# Antibody Fv variants against a BolA/IbaG family protein

The binder covers a stretch of β-strands, their adjoining loops and the edge of a helix on a BolA/IbaG family iron-sulfur metabolism protein from the Bacteroidota/Chlorobiota group. This surface mixes charged side chains with exposed hydrophobic ones.

Target: MTQQEFYDELKALAAQKEIKVRLEAGNFEGGLCTVDHQQVILINRRHHQTRRVNVLARALHEVGLDDLYVKPALRDRIDDEVAANMSTE

Starting Fv: VH: QVQLQQSGPRLVRPSQTLSLTCAISGDSISIDLDEWSWIRQSPSRGLEWLGRTYFHPEWTNDYAVSVKSRITVNPDTSRNQFTLQLNSVTPEDTALYYCARTTDDENGILIPFAYWGQGTLVTVSS VL: QSALTQPASVSGSPGQSITISCTGTSSGGVDIDLLSWYQQHPDKAPKVLLYEVSKRPSGVSSRFSGSKSGNTASLTISGLQAEDQADYHCSSKAGNFTYVFGGGTKLTVL

Predicted starting complex, target first:
């Protein structure tokens, strides 16, 4: 799957959780946040597509996906990003 | 050439709903991530951003806190236009109303309010 | 009372350079890196001059330039001309999802 395909699939997962994915320009990393008492995944539109996918994958992991079917390739992408992010911290 | 053409009544009574339309030519309103905003101008408050709508991958709205309880911005993809509805108007809502488009430059960098409609002066009085 | 503060007026003579400031307040949540500038002639809609502090869209003269220092952005107009007499507005994001404008600056060319 391309990064665009991963991005689109991850957005579909967020929609199933009723969480909006919001793209905004700024100097933030992005991730899961709360806007008007609703969960939102904030993506920095200044980031390249791979970095957008990384932020979205980490945010969805934080939300929790145990109640949804997640394609094996998509699950692996999420798990790889979570593992990579932990090892760089 | 992208153009924004505004229409709507110029006189509104207090407590009624102000409704304005912005028709778009040259591009689709459904262009991903382009923002369609309403902005007003008065001598006492200058330029004031009211709200926006944009598509990604569904329509999303954001509104200024000062009007959030009274405002709706609606896209109409079939007519390639978007509307402002401002409920319960008072004389303080008298202003010159603009629609505006936010879009990217050739390098994908956002240009806020890159295109503006011609403006519609709306007077709220008895 | 805006999160962006501009001087009410500035003046200059033809051929001079002038600078208009736009300062974010500490409590306003303004991202100066996203600041844009608009020119507005009487009875006309605003027109974008600069975005992201210093970027010029196609068709805007290089006489218009922008800079920032701390929480203050500056618009500089070099080689001032009579047609530069207009109102100038700054704008930026406030928080992550909304926009604000400065109060505007009237430039008079003497």
């Amino acid at each position: 799957m391309t990064q665009q395909e991963f991005y689109d699939e991850l957005k579909a997962l967020a929609a199933q959780k009723e969480i909006k994915v919001r793209l905004e320009a700024g100097n933030f990393e992005g991730g899961l946040c709360t806007v008007d008492h609703q969960q939102v995944i904030l993506i920095n539109r200044r980031h390249h597509q791979t970095r957008r996918v990384n932020v979205l994958a980490r945010a969805l992991h934080e939300v929790g996906l145990d109640d949804l079917y997640v394609k094996p390739a998509l699950r692996d992408r999420i798990d790889d990003e979570v593992a990579a992010n932990m090892s760089t911290e | 050439q992208v153009q924004l053409q505004q229409s709507g009544p110029r006189l509104v009574r207090p407590s009624q709903t102000l409704s304005l339309t912005c028709a778009i030519s040259g591009d689709s309103i459904s262009i991903d991530l382009d923002e369609w905003s309403w902005i007003r101008q008065s001598p006492s408050r200058g330029l004031e951003w009211l709200g926006r709508t944009y598509f990604h991958p569904e329509w999303t709205n954001d509104y200024a806190v000062s009007v959030k309880s009274r405002i709706t911005v609606n896209p109409d993809t079939s007519r390639n236009q978007f509307t402002l509805q401002l409920n319960s108007v008072t004389p303080e809502d008298t202003a010159l109303y603009y629609c505006a488009r936010t879009t990217d430059d050739e390098n994908g960098i956002l240009i806020p309010f890159a295109y503006w409609g011609q403006g519609t002066l709306v007077t709220v009085s008895s | 009372q805006s999160a962006l503060t501009q001087p009410a007026s500035v003046s200059g003579s033809p051929g001079q350079s002038i600078t208009i400031s736009c300062t974010g307040t500490s409590s306003g949540g303004v991202d100066i890196d996203l600041l844009s500038w608009y020119q507005q002639h009487p009875d006309k809609a605003p027109k974008v001059l600069l975005y992201e502090v210093s970027k010029r869209p196609s068709g805007v003269s290089s006489r218009f330039s922008g800079s920032k220092s701390g929480n203050t952005a500056s618009l500089t107009i070099s080689g001032l001309q009579a047609e530069d007499q207009a109102d100038y507005h700054c704008s930026s994001k406030a928080g992550n999802f909304t926009y604000v404008f400065g109060g505007g600056t009237k430039l008079t060319v003497l």

All structures, and every verdict on whether binding rises, falls or holds, are computed rather than measured. Numbering is sequential along each chain and follows no antibody scheme. Binder residues are labelled VH or VL, and the reference is the best design so far, initially the starting Fv.

## Design 1: arginine in place of VL Glu52, tyrosine in place of VL Phe97

VL Glu52 forms a salt bridge with target Arg46, and VL Phe97 lies against target Arg22, Glu24, Val35 and Leu42. The double mutant is a far poorer predicted binder, with no reliable pose. Charge repulsion or a poorly accommodated hydroxyl could be responsible.

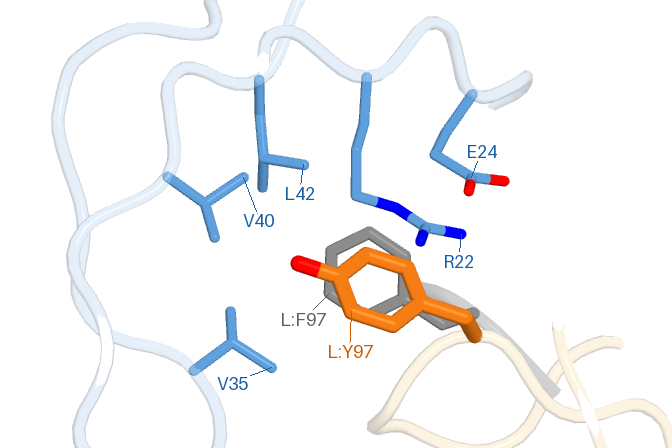
Tyrosine (orange) in place of VL Phe97 (gray), with target Arg22, Glu24, Val35 and Leu42 (blue). Only one of the repeated predictions is pictured each time, with dashes for its possible hydrogen bonds; some don't hold up in repeat predictions, and the text doesn't count them.

## Design 2: glutamine in place of VH Tyr54

VH Tyr54 hydrogen-bonds to target Arg22. With glutamine, computed binding goes up, and this becomes the reference.

Glutamine only grazes target Arg22, Leu23 and Glu24. Elsewhere, VL Asp31 gains a hydrogen bond to target Asn27 and VL Asn96 meets target Phe28, while VH His56 loses its bond to target Tyr7. Removing the ring may let the Fv settle differently.

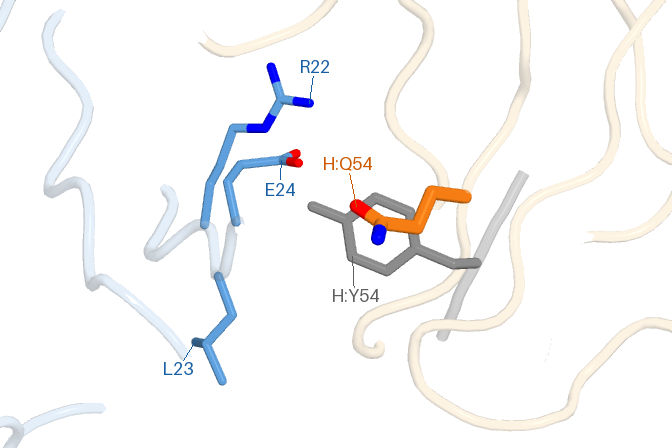
Glutamine in place of VH Tyr54, with target Arg22, Leu23 and Glu24.

## Design 3: tyrosine in place of VH Leu33

VH Leu33 rests on target Leu23. Tyrosine is predicted to destabilize the complex. It keeps that contact and hydrogen-bonds to target Lys11 and the Val21 backbone, but VH His56 leaves target Leu23. The lost packing may outweigh the new bonds.

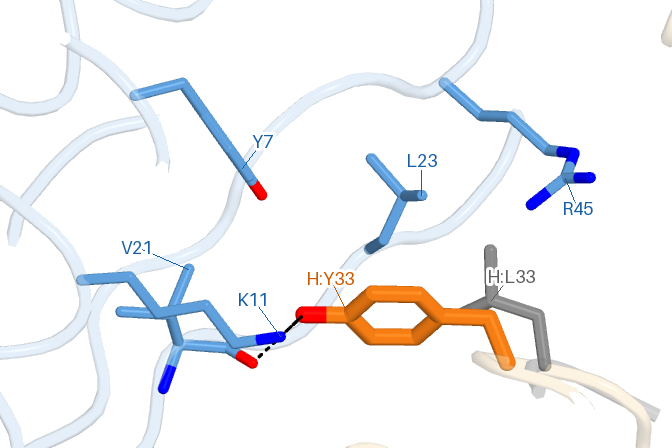
Tyrosine in place of VH Leu33, with target Lys11, Val21 and Leu23.

## Design 4: histidine in place of VH Arg52

VH Arg52 forms a salt bridge with target Glu24, close to the like charge of target Arg22. Computed binding drops sharply with histidine, and no dependable pose emerges. Shorter and mostly neutral, histidine probably cannot sustain the bridge.

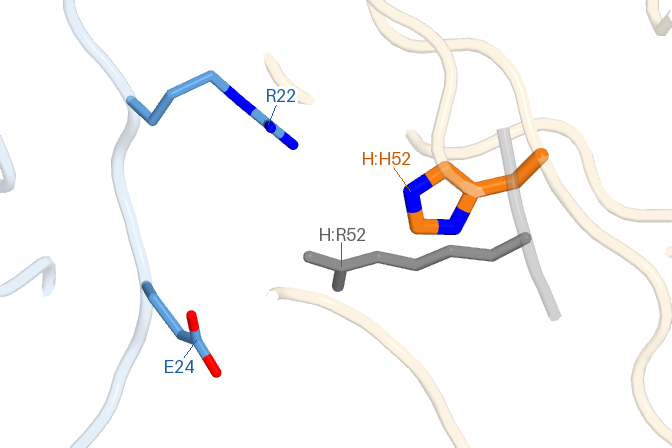
Histidine in place of VH Arg52, with target Arg22 and Glu24.

## Design 5: arginine in place of VH Leu33, isoleucine in place of VH Leu110

VH Leu33 contacts target Leu23, and VH Leu110 contacts target Arg45. This design is predicted to bind more weakly.

Both contacts survive, and VH His56 regains its bond to target Tyr7. VH Arg33 adds packing and a backbone hydrogen bond with target Arg45, but brings positive charge near target Arg45 and target Arg52. Repulsion is plausible, although the isoleucine may contribute.

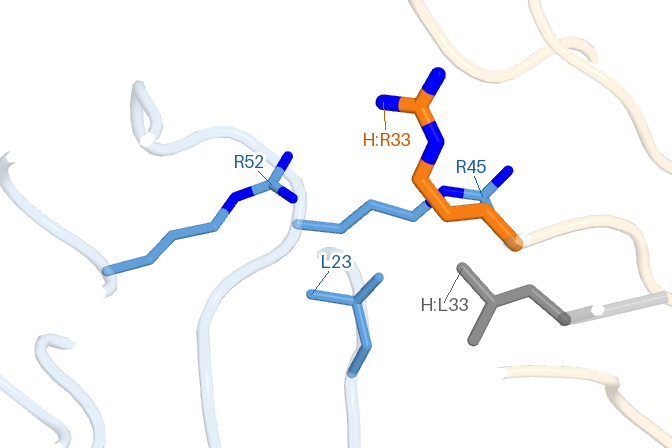
Arginine in place of VH Leu33, with the target's Leu23, Arg45 and Arg52.

## Design 6: aspartate in place of VH Pro57

VH Pro57 makes only glancing contact with target Lys11. The mutation is predicted to be advantageous and joins VH Gln54 in the reference. Aspartate forms a salt bridge with this helix lysine, likely supplying a charge partner that proline cannot.

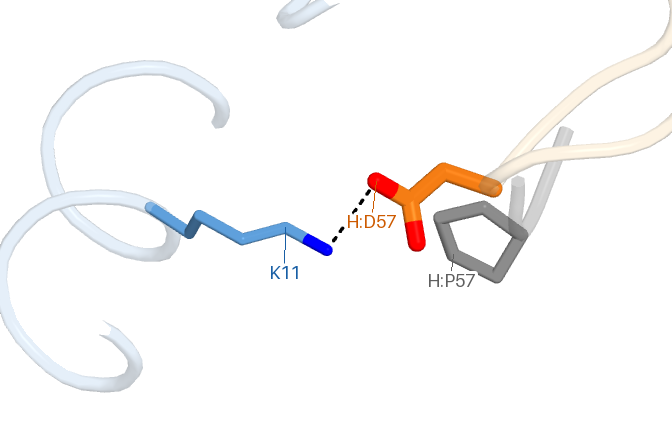
Aspartate in place of VH Pro57, with target Lys11.

## Design 7: leucine in place of VH Arg52

VH Arg52 pairs with target Glu24. The leucine variant is a much poorer predicted binder. Leucine makes no lasting target contact, and VL Asn96 leaves target Phe28. New packing by VH Leu33 and VL Lys93 apparently cannot replace the salt bridge.

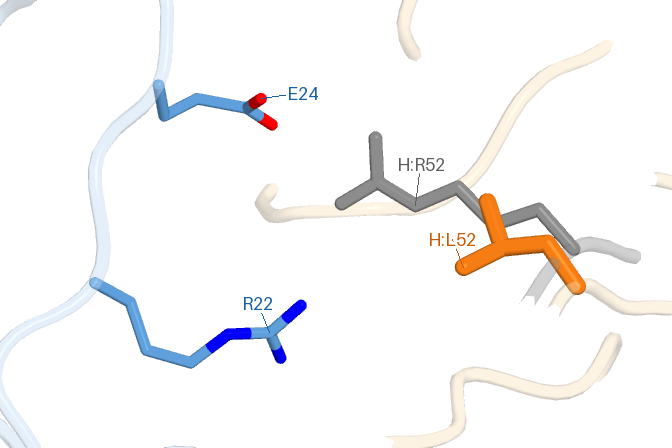
Leucine in place of VH Arg52, with target Arg22 and Glu24.

## Design 8: serine in place of VL Asp31

VL Asp31 hydrogen-bonds to the backbone and side chain of target Asn27. Serine is predicted to be tolerated, with no clear gain, so the reference stands. It scarcely reaches that asparagine, suggesting that the aspartate's bonds add little net stability.

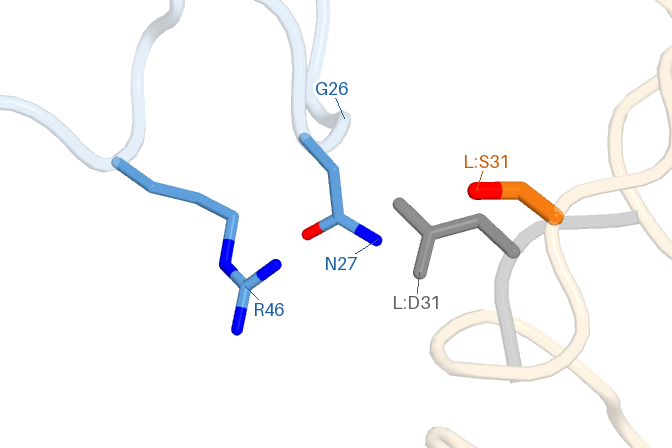
Serine in place of VL Asp31, with target Gly26, Asn27 and Arg46.

## Design 9: tryptophan in place of VL Asn96, glutamate in place of VL Phe97

VL Asn96 touches target Phe28 and Leu42, while VL Phe97 covers target Arg22, Glu24, Val35 and Leu42. Computed binding goes down. Tryptophan spreads across all these residues, but glutamate finds no stable partner. A carboxylate probably suits this partly hydrophobic patch poorly, though neither mutation is tested alone.

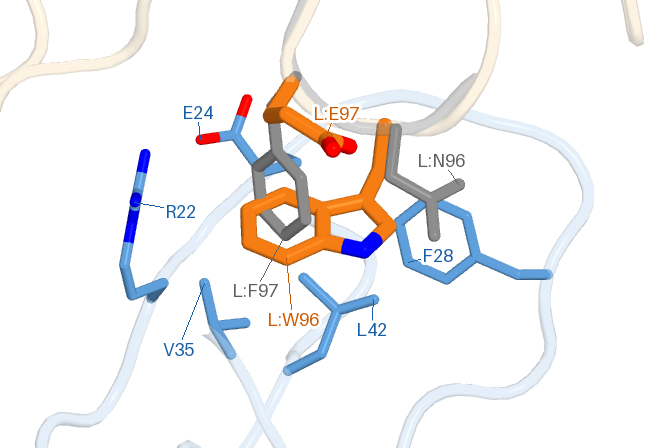
Tryptophan and glutamate in place of VL Asn96 and Phe97, with target Phe28, Val35 and Leu42.

## Design 10: asparagine in place of both VH Asp57 and VL Asp33

VH Asp57 pairs with target Lys11, and VL Asp33 hydrogen-bonds to target Asn27. Together the mutations are predicted to be damaging. Both interactions disappear, as do the bonds from VH His56 and VL Asp31 to the same partners. The acids may each support a small polar network.

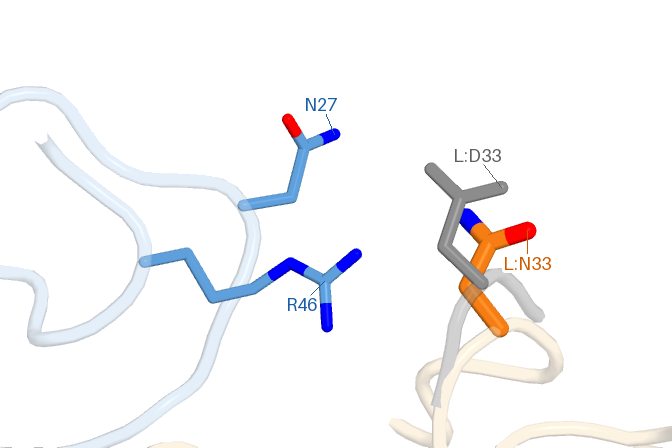
Asparagine in place of VL Asp33, with target Asn27 and Arg46.

## Design 11: tyrosine in place of VH Asp104, leucine in place of VL Asp31

VH Asp104 bridges to target Arg45, and VL Asp31 bonds to target Asn27. The design is predicted to bind far more weakly and cannot be placed reliably. Since serine is tolerated at VL 31, the lost salt bridge is a reasonable suspect, but leucine could carry its own cost.

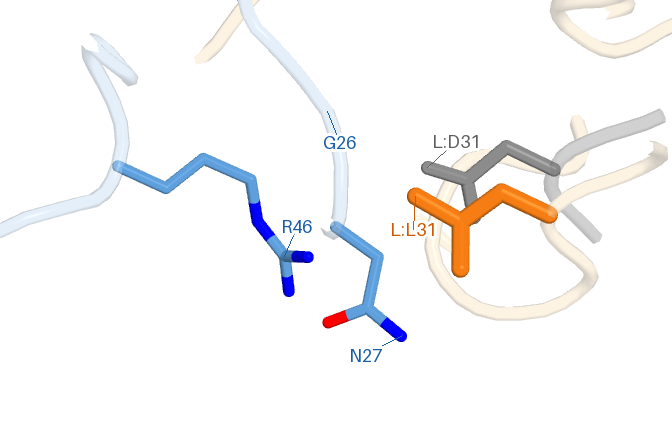
Leucine in place of VL Asp31, with target Gly26, Asn27 and Arg46.

## Design 12: serine in place of VH His56, methionine in place of VL Phe97

VH His56 bonds to target Lys11 and leans on target Leu23, and VL Phe97 covers the patch around target Val35. The pair is predicted to destabilize the complex greatly. No trustworthy pose is available, so lost packing from the two rings is only a possible cause.

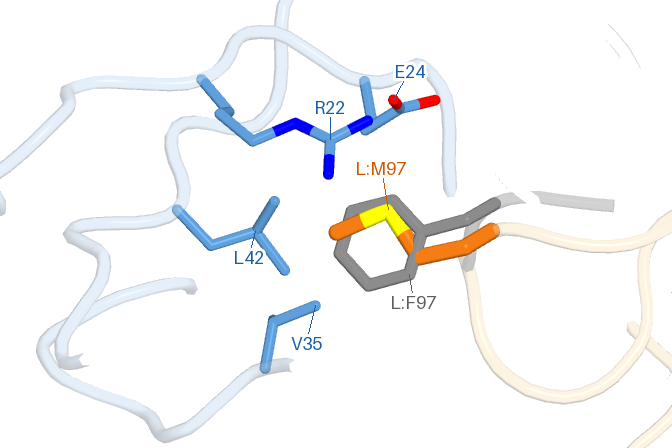
Methionine in place of VL Phe97, with target Arg22, Glu24, Val35 and Leu42.

## Design 13: lysine in place of VH Glu58, aspartate in place of VH Thr60

VH Glu58 forms a salt bridge with target Lys20, and VH Thr60 sits against target Arg22. The result is a poorer predicted binder. VH Asp60 takes over the bridge and touches both target residues, while VH Lys58 is disengaged. The relocated bridge may be less favorable, or lysine may be unwelcome beside this basic surface.

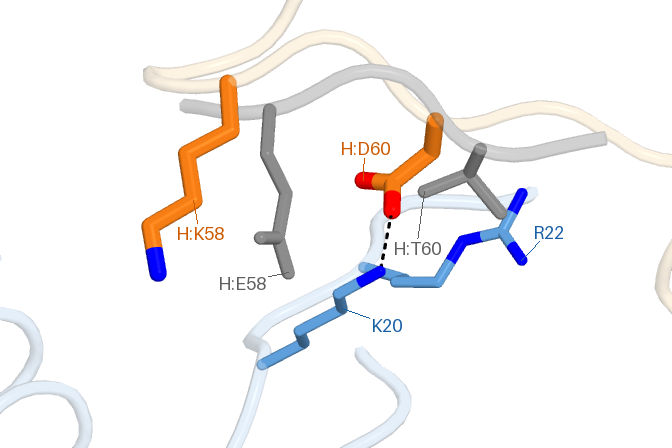
Lysine and aspartate in place of VH Glu58 and Thr60, with target Lys20 and Arg22.

## Design 14: asparagine in place of VL Asp31, isoleucine in place of VL Asn96

VL Asp31 bonds to target Asn27, and VL Asn96 contacts target Phe28 and Leu42. This design is predicted to bind more tightly, and both mutations enter the reference.

VL Asn31 only brushes target Gly26 and Asn27, while VL Ile96 fits against target Glu24 and Leu42. A branched hydrocarbon plausibly suits the leucine better than an amide does, but the gain belongs to the pair.

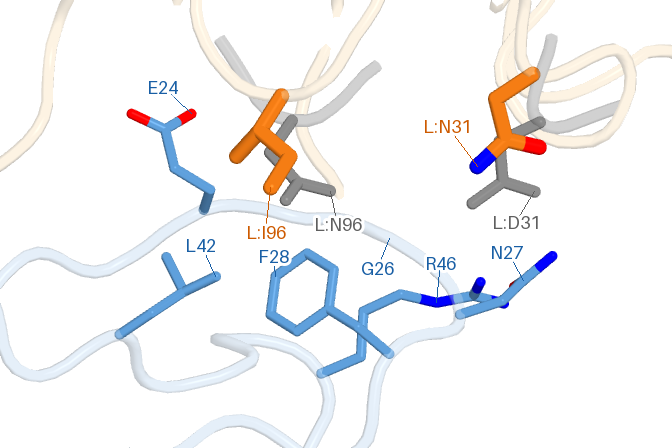
Asparagine and isoleucine in place of VL Asp31 and Asn96, with target Glu24, Asn27, Phe28 and Leu42.

## Design 15: glycine in place of VL Ile96

VL Ile96 lies against target Glu24 and Leu42. Computed binding falls steeply with glycine, which merely skims target Val35.

The interface rearranges: VH Leu33 and Glu35 engage target Arg45, while VH His56, VH Glu58 and VL Asp33 lose interactions with target Lys11, Lys20 and Asn27, respectively. A side chain here may help hold the whole Fv in position.

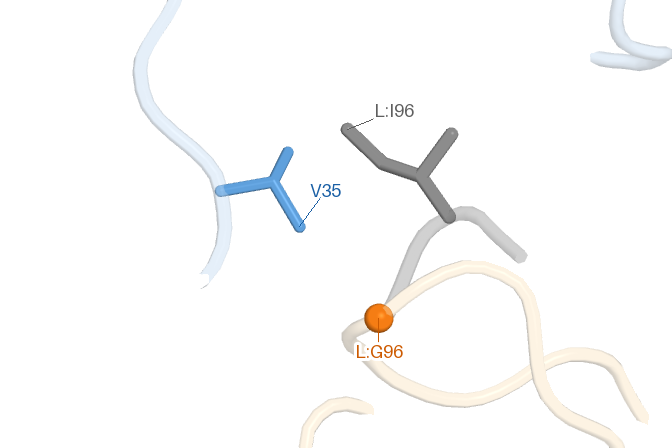
Glycine in place of VL Ile96, with target Val35 and the old binder laid onto the new pose.

## Design 16: serine in place of VL Asn31

VL Asn31 lightly contacts target Gly26 and Asn27. Computed binding is essentially unchanged, and the reference keeps asparagine. Serine also just reaches target Asn27, consistent with a peripheral position that accepts small polar residues.

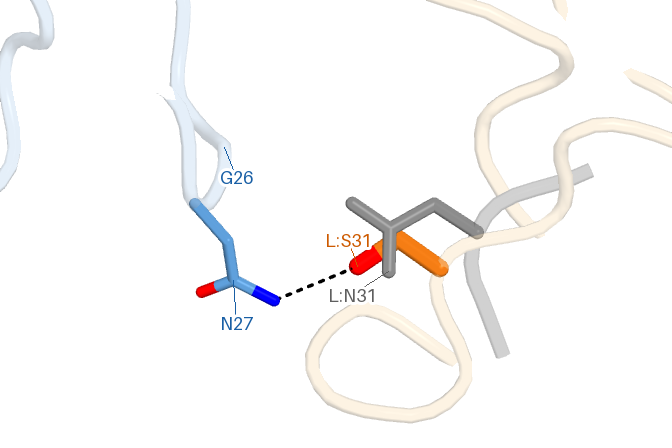
Serine in place of VL Asn31, with target Gly26 and Asn27.

## Design 17: lysine in place of VH Arg52

VH Arg52 bridges to target Glu24 beside target Arg22. The lysine variant is predicted to bind more weakly. The bridge persists, while VH Thr60 shifts from target Arg22 to Lys20. The loss is smaller than with histidine or leucine, suggesting that charge matters and that arginine's reach and geometry add something more.

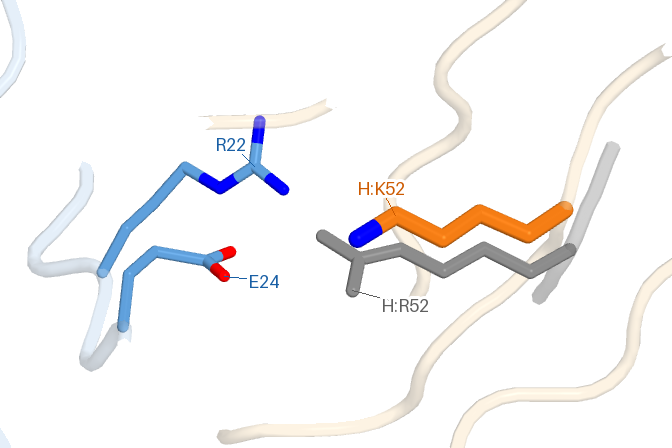
Lysine in place of VH Arg52, with target Arg22 and Glu24.

## Design 18: glutamate in place of VH Gln54, histidine in place of VL Asn31

VH Gln54 skirts target Arg22, Leu23 and Glu24, and VL Asn31 borders target Gly26 and Asn27. The combination is predicted to be damaging. Glutamate puts negative charge near target Glu24, while histidine hardly meets target Asn27. Repulsion seems likely, though a cost from histidine is not excluded.

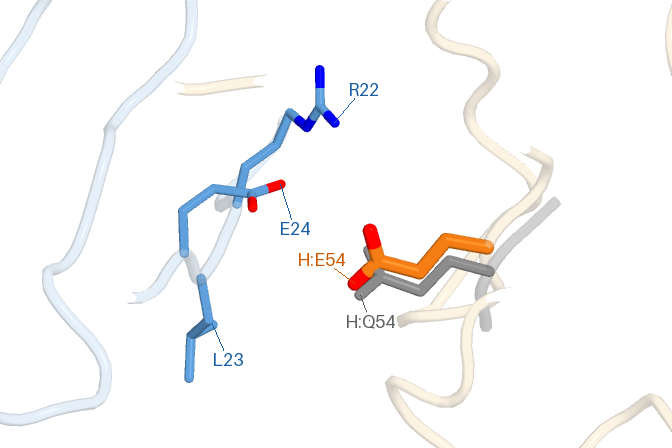
Glutamate in place of VH Gln54, with target Arg22, Leu23 and Glu24.

## The final design and what the target favors

Design 14 is the best overall and a far better predicted binder than the start. It carries VH Gln54, VH Asp57, VL Asn31 and VL Ile96, and its interface is modelled with confidence.

Final Fv: VH: QVQLQQSGPRLVRPSQTLSLTCAISGDSISIDLDEWSWIRQSPSRGLEWLGRTQFHDEWTNDYAVSVKSRITVNPDTSRNQFTLQLNSVTPEDTALYYCARTTDDENGILIPFAYWGQGTLVTVSS VL: QSALTQPASVSGSPGQSITISCTGTSSGGVNIDLLSWYQQHPDKAPKVLLYEVSKRPSGVSSRFSGSKSGNTASLTISGLQAEDQADYHCSSKAGIFTYVFGGGTKLTVL

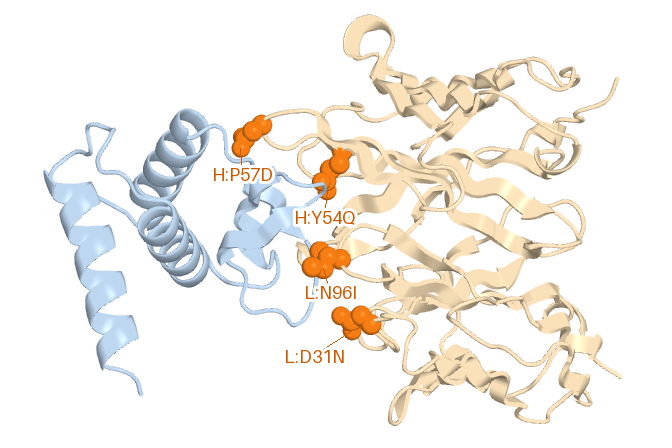
The final complex, with the target pale blue, the binder pale orange and side chains that differ from the start as orange spheres.

The predictions favor arginine at VH 52, paired with target Glu24, and hydrophobic side chains at VL 96 and 97 over the patch around target Val35 and Leu42. Isoleucine with phenylalanine fares best there, although VL Phe97 is only ever replaced alongside another mutation.

Around this center, the favored designs meet the target's basic residues with acids. VH Asp57 opposite target Lys11 has the most direct support. The case for VH Asp104 at target Arg45, VL Glu52 at target Arg46 and VH Glu58 near target Lys20 rests on double mutants. The predictions also favor keeping VH Leu33 and His56 against target Leu23, with neutral glutamine at VH 54 and a small polar residue at VL 31.

They argue against replacing VH Arg52, stripping the side chain from VL 96 or introducing charges beside like charges on the target. Extra hydrogen bonds alone do not ensure better computed binding.